# Shaping a Minibinder Against a Bacterial SRPBCC Protein

The target was a bacterial protein of the SRPBCC family. Its site combined a largely hydrophobic helical surface with neighboring strands and loops, bordered by charged side chains.

Target sequence: MVTWHEEKRLDVPIEEAWHIFDRDRLQRLIPGVVQHEVIERKPGVVGSTYRQTYMQGNRLETYIVTDLAYTNQPDFKQNTIGFTLAKIFKLEMTFTLKRLDEKSCQLIYTGKNEGANFVGRSLLSLGGERETEKIVQELLRRVEEEASQLRT

Starting minibinder, 80 residues: EPSLRDPEEYESLARALIFEAGQEAGDEDEAPEQLRRLARGEVPEFIQKHSPPAQLYARASDEDKERVRALVAEALERVE

Backbone model:
Amino acid sequence: MVTWHEEKRLDVPIEEAWHIFDRDRLQRLIPGVVQHEVIERKPGVVGSTYRQTYMQGNRLETYIVTDLAYTNQPDFKQNTIGFTLAKIFKLEMTFTLKRLDEKSCQLIYTGKNEGANFVGRSLLSLGGERETEKIVQELLRRVEEEASQLRT
Amino acid sequence: EPSLRDPEEYESLARALIFEAGQEAGDEDEAPEQLRRLARGEVPEFIQKHSPPAQLYARASDEDKERVRALVAEALERVE
């Protein structure tokens, strides 16, 4: 199992920053995702489902993303999602924003990737931490790009 | 001819072969045996197929093949 914990200050008000993590637009942040469709919206968010399509080379993989936890308060916002990728990786990802002041917030990005089967466990044991770091840093870079566009 | 020249290329090929064995097996029980055979220097069925990772491995020198097999063996030991 590989886990991560990253923090990044965003120079945007928390309410504007939360739109970066809009559940309708997650494909903009996640490397390799080419399509993201709402299947079902639940009133309390938790249990809402989305279909994502991931492309690697010429292969398309489709999977269901579920909202596992959700909180939206003026000074603290958090969403956890879960999915299984290609039958080999089970992932959970949590996006947290904490208000710092009227113009800024702190992003806390955490998650875990478990091997869902023997192949997944083997891949994680062989360079899984390095691959995860690359994907995590690319997401953070995309978040900063979105935050930068909000400031202009 | 393709050649493997640095540690990241060997790791990348080993990871691709592990993934390929899983995709070709279709059955969770088959992939571990395919990978054990590869690590032992046997020629499992998925290596003989027309996939870019399998073709690259098949054309690699004996020395390069052995380095890739060693990485597969290390991954298997950590899981088992």
């Amino acid at each position: 199992m590989v886990t991560w914990h990253e923090e990044k200050r965003l120079d945007v008000p928390i309410e504007e920053a939360w739109h970066i993590f809009d559940r309708d637009r997650l494909q903009r942040l996640i490397p390799g995702v080419v399509q993201h469709e709402v299947i079902e919206r639940k009133p309390g968010v938790v249990g809402s489902t989305y279909r994502q399509t991931y492309m690697q080379g010429n292969r398309l993989e489709t999977y269901i993303v579920t909202d596992l936890a959700y909180t939206n308060q003026p000074d603290f916002k958090q969403n956890t999602i879960g999915f299984t990728l290609a039958k080999i990786f089970k992932l959970e990802m949590t996006f947290t924003l904490k208000r710092l002041d009227e113009k800024s917030c702190q992003l806390i990005y955490t998650g875990k990737n478990e091997g869902a089967n023997f192949v997944g466990r083997s891949l994680l044991s062989l360079g899984g931490e390095r691959e995860t770091e690359k994907i995590v840093q690319e997401l953070l870079r995309r978040v900063e790009e979105e935050a930068s566009q909000l400031r202009t | 001819e393709p050649s493997l020249r640095d540690p990241e290329e060997y790791e990348s090929l080993a990871r691709a072969l592990i993934f390929e064995a899983g995709q070709e097996a279709g059955d969770e029980d088959e992939a571990p045996e395919q990978l054990r055979r590869l690590a032992r220097g046997e020629v499992p069925e998925f290596i003989q197929k027309h996939s870019p990772p399998a073709q690259l491995y098949a054309r690699a020198s004996d020395e390069d093949k052995e380095r890739v097999r060693a990485l597969v063996a290390e991954a298997l030991e950590r899981v088992e």

Initially, the binder's helix 1 lay against target I88, L123 and L126, helix 2 met target N117 and F118, and helix 5 ran from target F118 to L126. All structures and binding changes described here were computed, not measured. Each design was made from, and compared with, the best one up to that point, called the current lead.

## The amino terminus and helix 1

E1→M left predicted binding essentially unchanged. Neither side chain made lasting contact with the target from this terminal loop, and the starting design remained the current lead.

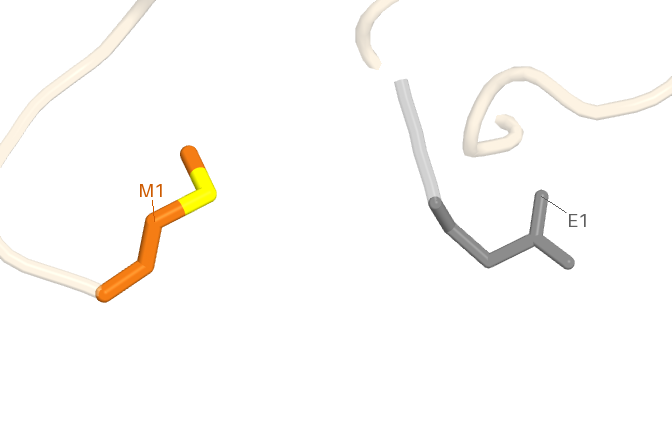
Binder E1→M, with the old binder overlaid on the new pose and no target residue near enough to draw; close-ups show old side chains in gray, new ones in orange and target residues in blue. Each close-up shows one of several predicted models, with close polar atoms joined by dashes; the text counts only contacts that most of the models share.

F19→Y/P32→V outperformed the starting design in silico. In helix 1, tyrosine kept phenylalanine's contacts with target I88 and L123, reached R59 and A86, and hydrogen-bonded to E61. In helix 2, valine rested against target F118, as proline had. A hydroxyl-bearing ring plausibly suited the boundary between hydrophobic and charged surface, although neither mutation was tested alone. Both were carried forward.

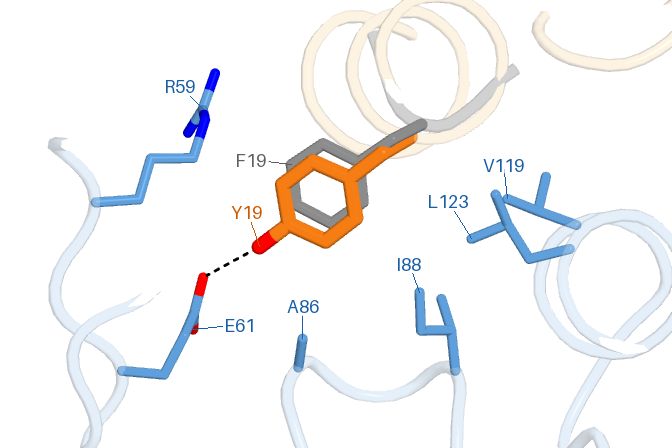
Binder F19→Y among target R59, E61, A86, I88, V119 and L123.

R15→V was predicted to impair binding severely. The helix 1 arginine had hydrogen-bonded to the backbone of target L123 and L126 while lying against both residues and E131. The mutant could not be placed reliably on the target, but valine's short, nonpolar side chain would be unable to supply those bonds.

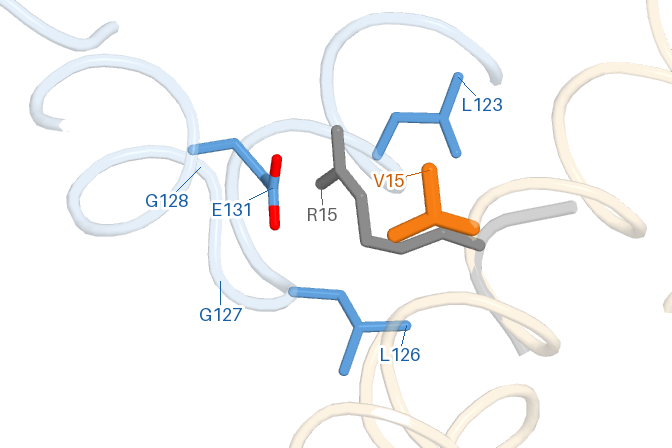
Binder R15→V beside target L123, L126, G127, G128 and E131.

With G22→S, predicted binding was stronger. Glycine in helix 1 had only grazed target V119, whereas serine settled against it, and binder E28 gained a hydrogen bond to the V119 backbone. The small side chain probably filled a gap. This design became the current lead.

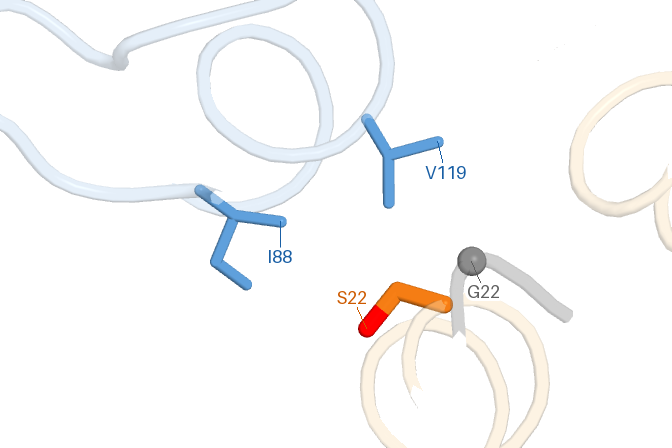
Binder G22→S next to target I88 and V119.

## Helix 1 and its adjoining loop

G26→P made no appreciable difference in silico and was not kept. Neither residue engaged the target steadily from this loop. Elsewhere, binder R15 lost its backbone bond to target L123, gained a salt bridge to E131 and approached the like-charged R130.

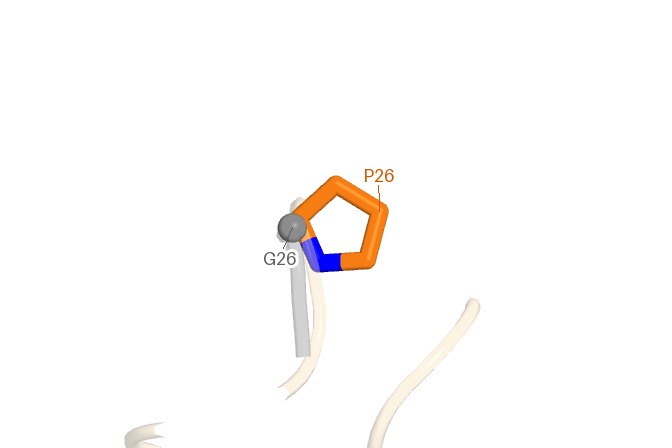
Binder G26→P, with no target residue close enough to draw.

R15→S/Q23→E underperformed the current lead by a wide margin in silico. Serine only brushed target L123 and L126, losing arginine's backbone bonds. Farther along helix 1, glutamate gave up glutamine's contact with target R59 and its hydrogen bond to the A86 backbone. Either loss could have mattered, though the result agreed with the earlier cost of replacing R15.

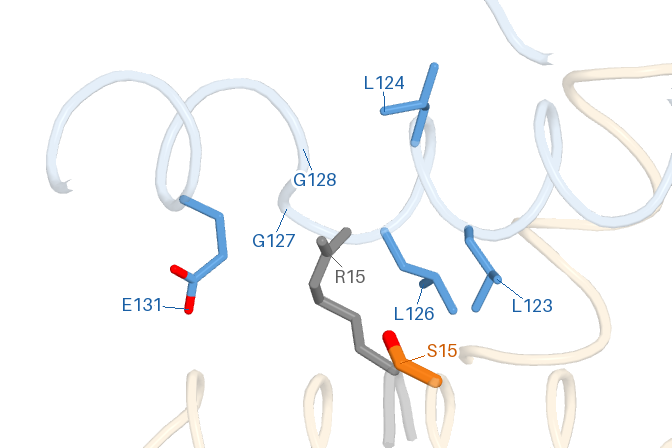
Binder R15→S near target L123, L124, L126, G127, G128 and E131.

Predicted binding was much weaker with E24→P. The glutamate had formed a salt bridge with target R59, while proline made no lasting contact. Proline also lacks a backbone amide hydrogen and may have distorted helix 1, which would fit the contacts lost by binder E11, R15 and Y19.

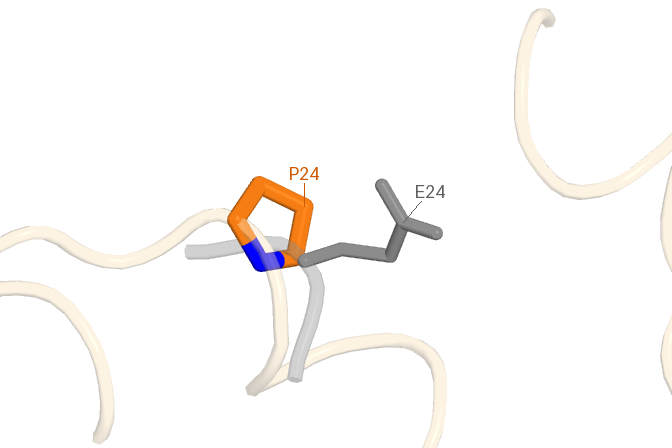
Binder E24→P, with the old binder overlaid on the new pose and no target residue within drawing range.

## Helix 5 and the target's strands

A75→Y was predicted to impair binding greatly. Alanine in helix 5 had nestled against target S122 and L126. Tyrosine met S125 and L126 instead, and binder L71 and R78 lost their close fit against target L126 and S125, respectively. The bulky ring probably wedged the surfaces apart.

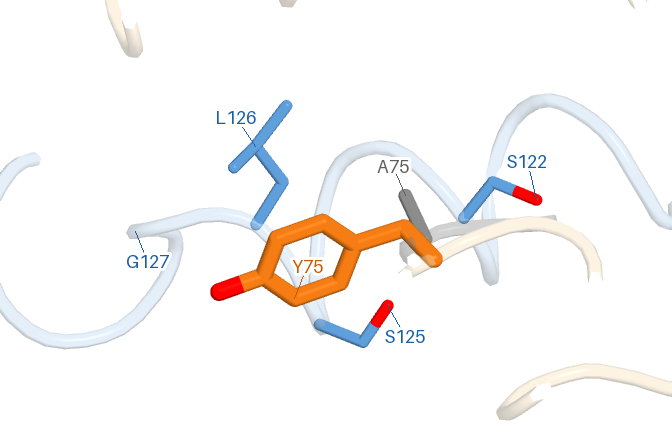
Binder A75→Y beside target S122, S125, L126 and G127.

Y19→F/Q23→W underperformed in silico. Phenylalanine kept most of tyrosine's contacts but lost target R59. Tryptophan lay against target R59 and E61 without glutamine's bond to the A86 backbone, and binder S22 and E28 lost contacts with target V119. Polar groups may have suited this edge better than aromatic bulk, but the two effects could not be separated.

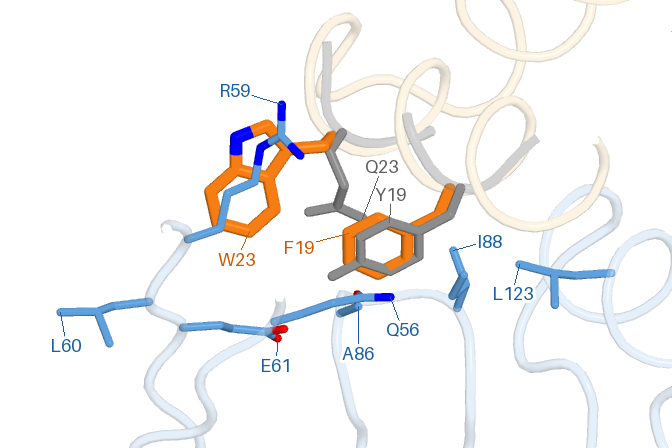
Binder Y19→F/Q23→W among target Q56, R59, L60, E61, A86, I88 and L123.

## Around target F118 and the opposite rim

With E28→G/V79→L, predicted binding was far weaker. In helix 2, glutamate had hydrogen-bonded to the backbone of target F118 and V119; in helix 5, valine had fitted against target F118, R121 and S122. The mutant had no trustworthy bound arrangement, so lost hydrogen bonds and crowding by leucine remained only possible explanations.

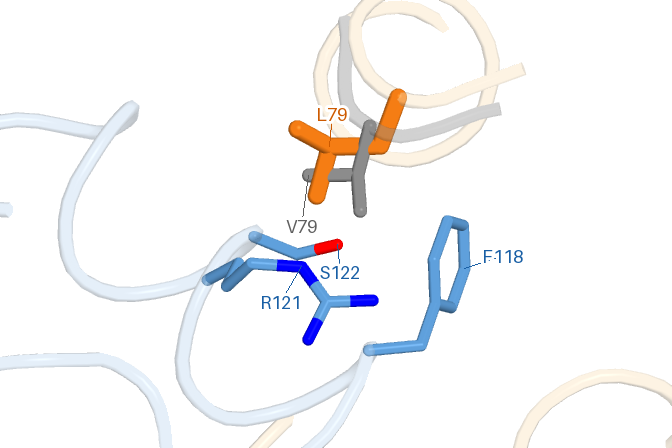
Binder V79→L with target F118, R121 and S122.

E8→Q performed on a par with the current lead in silico and was set aside. At this peripheral helix 1 position, glutamate had merely skimmed target K134, and glutamine did the same with R130.

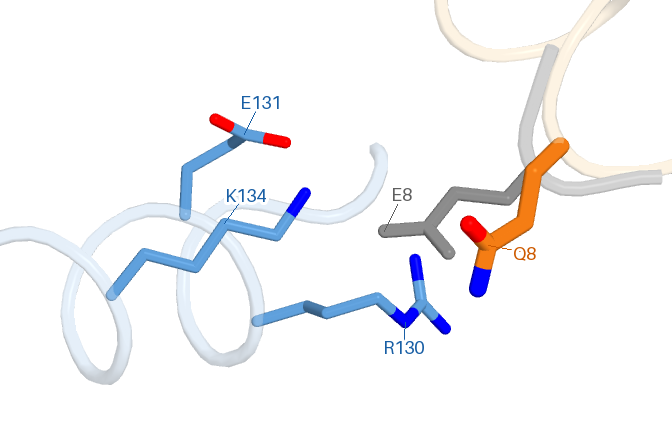
Binder E8→Q near target R130, E131 and K134.

E28→D was predicted to improve binding. Aspartate preserved the backbone bonds to target F118 and V119 and added a hydrogen bond to N117, while binder L35 came against target V119. The shorter side chain may have capped the exposed amides at the start of the target helix while letting helix 2 sit closer. This design became the current lead.

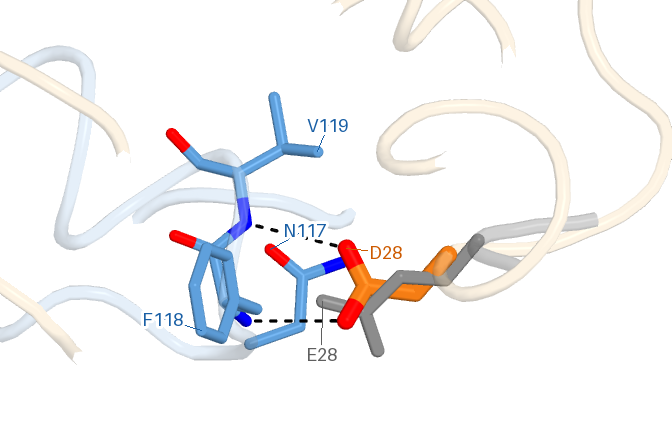
Binder E28→D beside target N117, F118 and V119.

## Outlying positions and the face of helix 1

L38→F had no evident effect on predicted binding and was not retained. Neither hydrophobic side chain made sustained contact with the target from this part of helix 2.

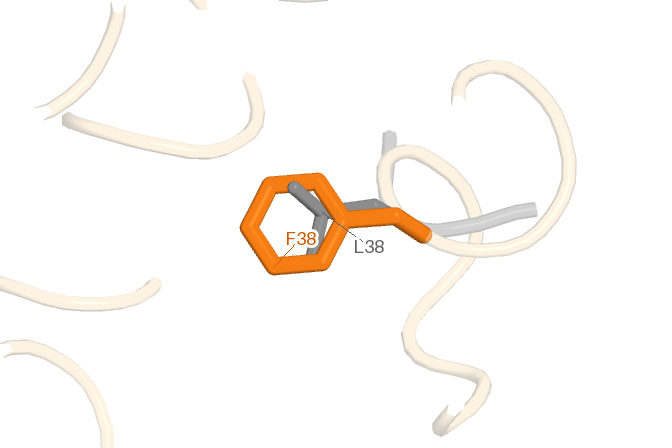
Binder L38→F, with no target residue near enough to show.

Predicted binding was weaker with Q23→D. Aspartate formed a salt bridge with target R59, but lost glutamine's bond to the A86 backbone and sat near the negative E61. Binder E24 also lost its own bridge to R59, suggesting that the new charge displaced an existing interaction while adding repulsion.

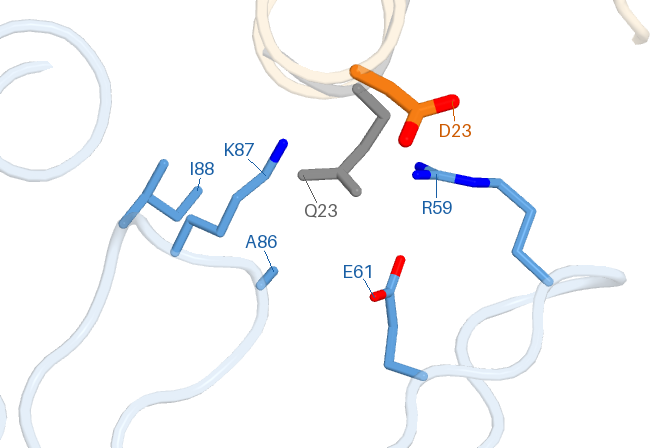
Binder Q23→D among target R59, E61, A86, K87 and I88.

H50→N roughly matched the current lead in silico and was not adopted. This loop position had no persistent target contact with either side chain.

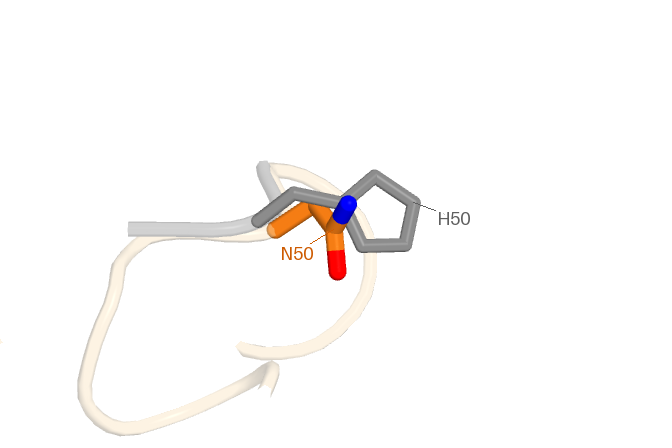
Binder H50→N, with no target residue close enough to appear.

I18→M/Q34→R underperformed the current lead in silico. In helix 1, methionine kept isoleucine's contact with target L123 and added S122; position 34 in helix 2 had no stable contact before or after. However, binder R15 lost its backbone bond to target L123, binder E20 its salt bridge to target R59, and binder S22 its contact with target I88. Methionine may have shifted helix 1, though an indirect effect of the arginine could not be excluded.

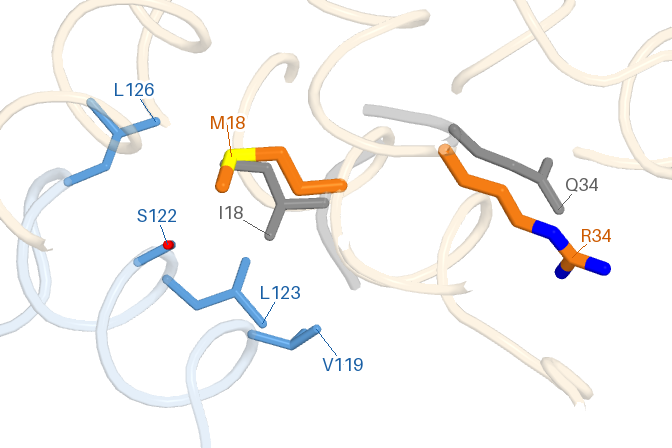
Binder I18→M/Q34→R with target V119, S122, L123 and L126.

## The interface as a whole

The best design carried F19→Y/G22→S/E28→D/P32→V. Its interface was modelled with confidence, and its predicted binding was far stronger than that of the starting design.

Final sequence: EPSLRDPEEYESLARALIYEASQEAGDDDEAVEQLRRLARGEVPEFIQKHSPPAQLYARASDEDKERVRALVAEALERVE

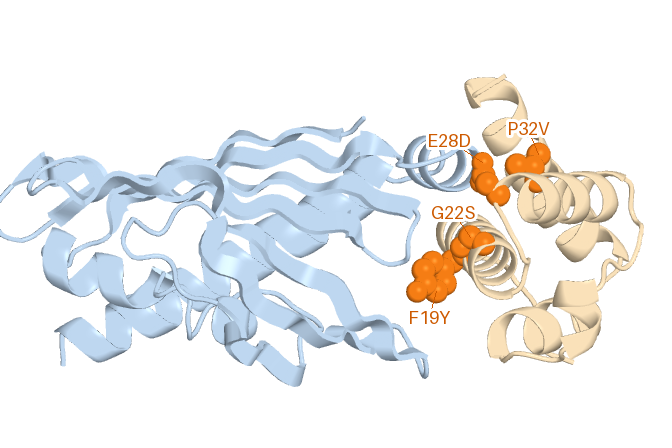
The final complex, with the target in pale blue, the binder in pale orange and side chains that differ from the start as orange spheres.

The predictions favored a close hydrophobic fit framed by hydrogen bonds to the target's backbone. On the binder, this meant arginine at 15 to reach target L123 and L126, neutral glutamine at 23 for target A86, and a short carboxylate at 28 for target N117 through V119. Tyrosine at 19, introduced together with valine at 32, linked target L123 to the strands, where binder E20 and E24 paired with target R59.

Small side chains were favored at the close approaches, with serine at binder position 22 and alanine at 75, while hydrophobic V32, L76 and V79 surrounded target F118. The predictions argued against shortening binder R15, placing an acid at 23, putting proline at 24 or adding a large ring at 75. Mutations at the outlying binder positions 1, 8, 26, 38 and 50 offered no predicted gain.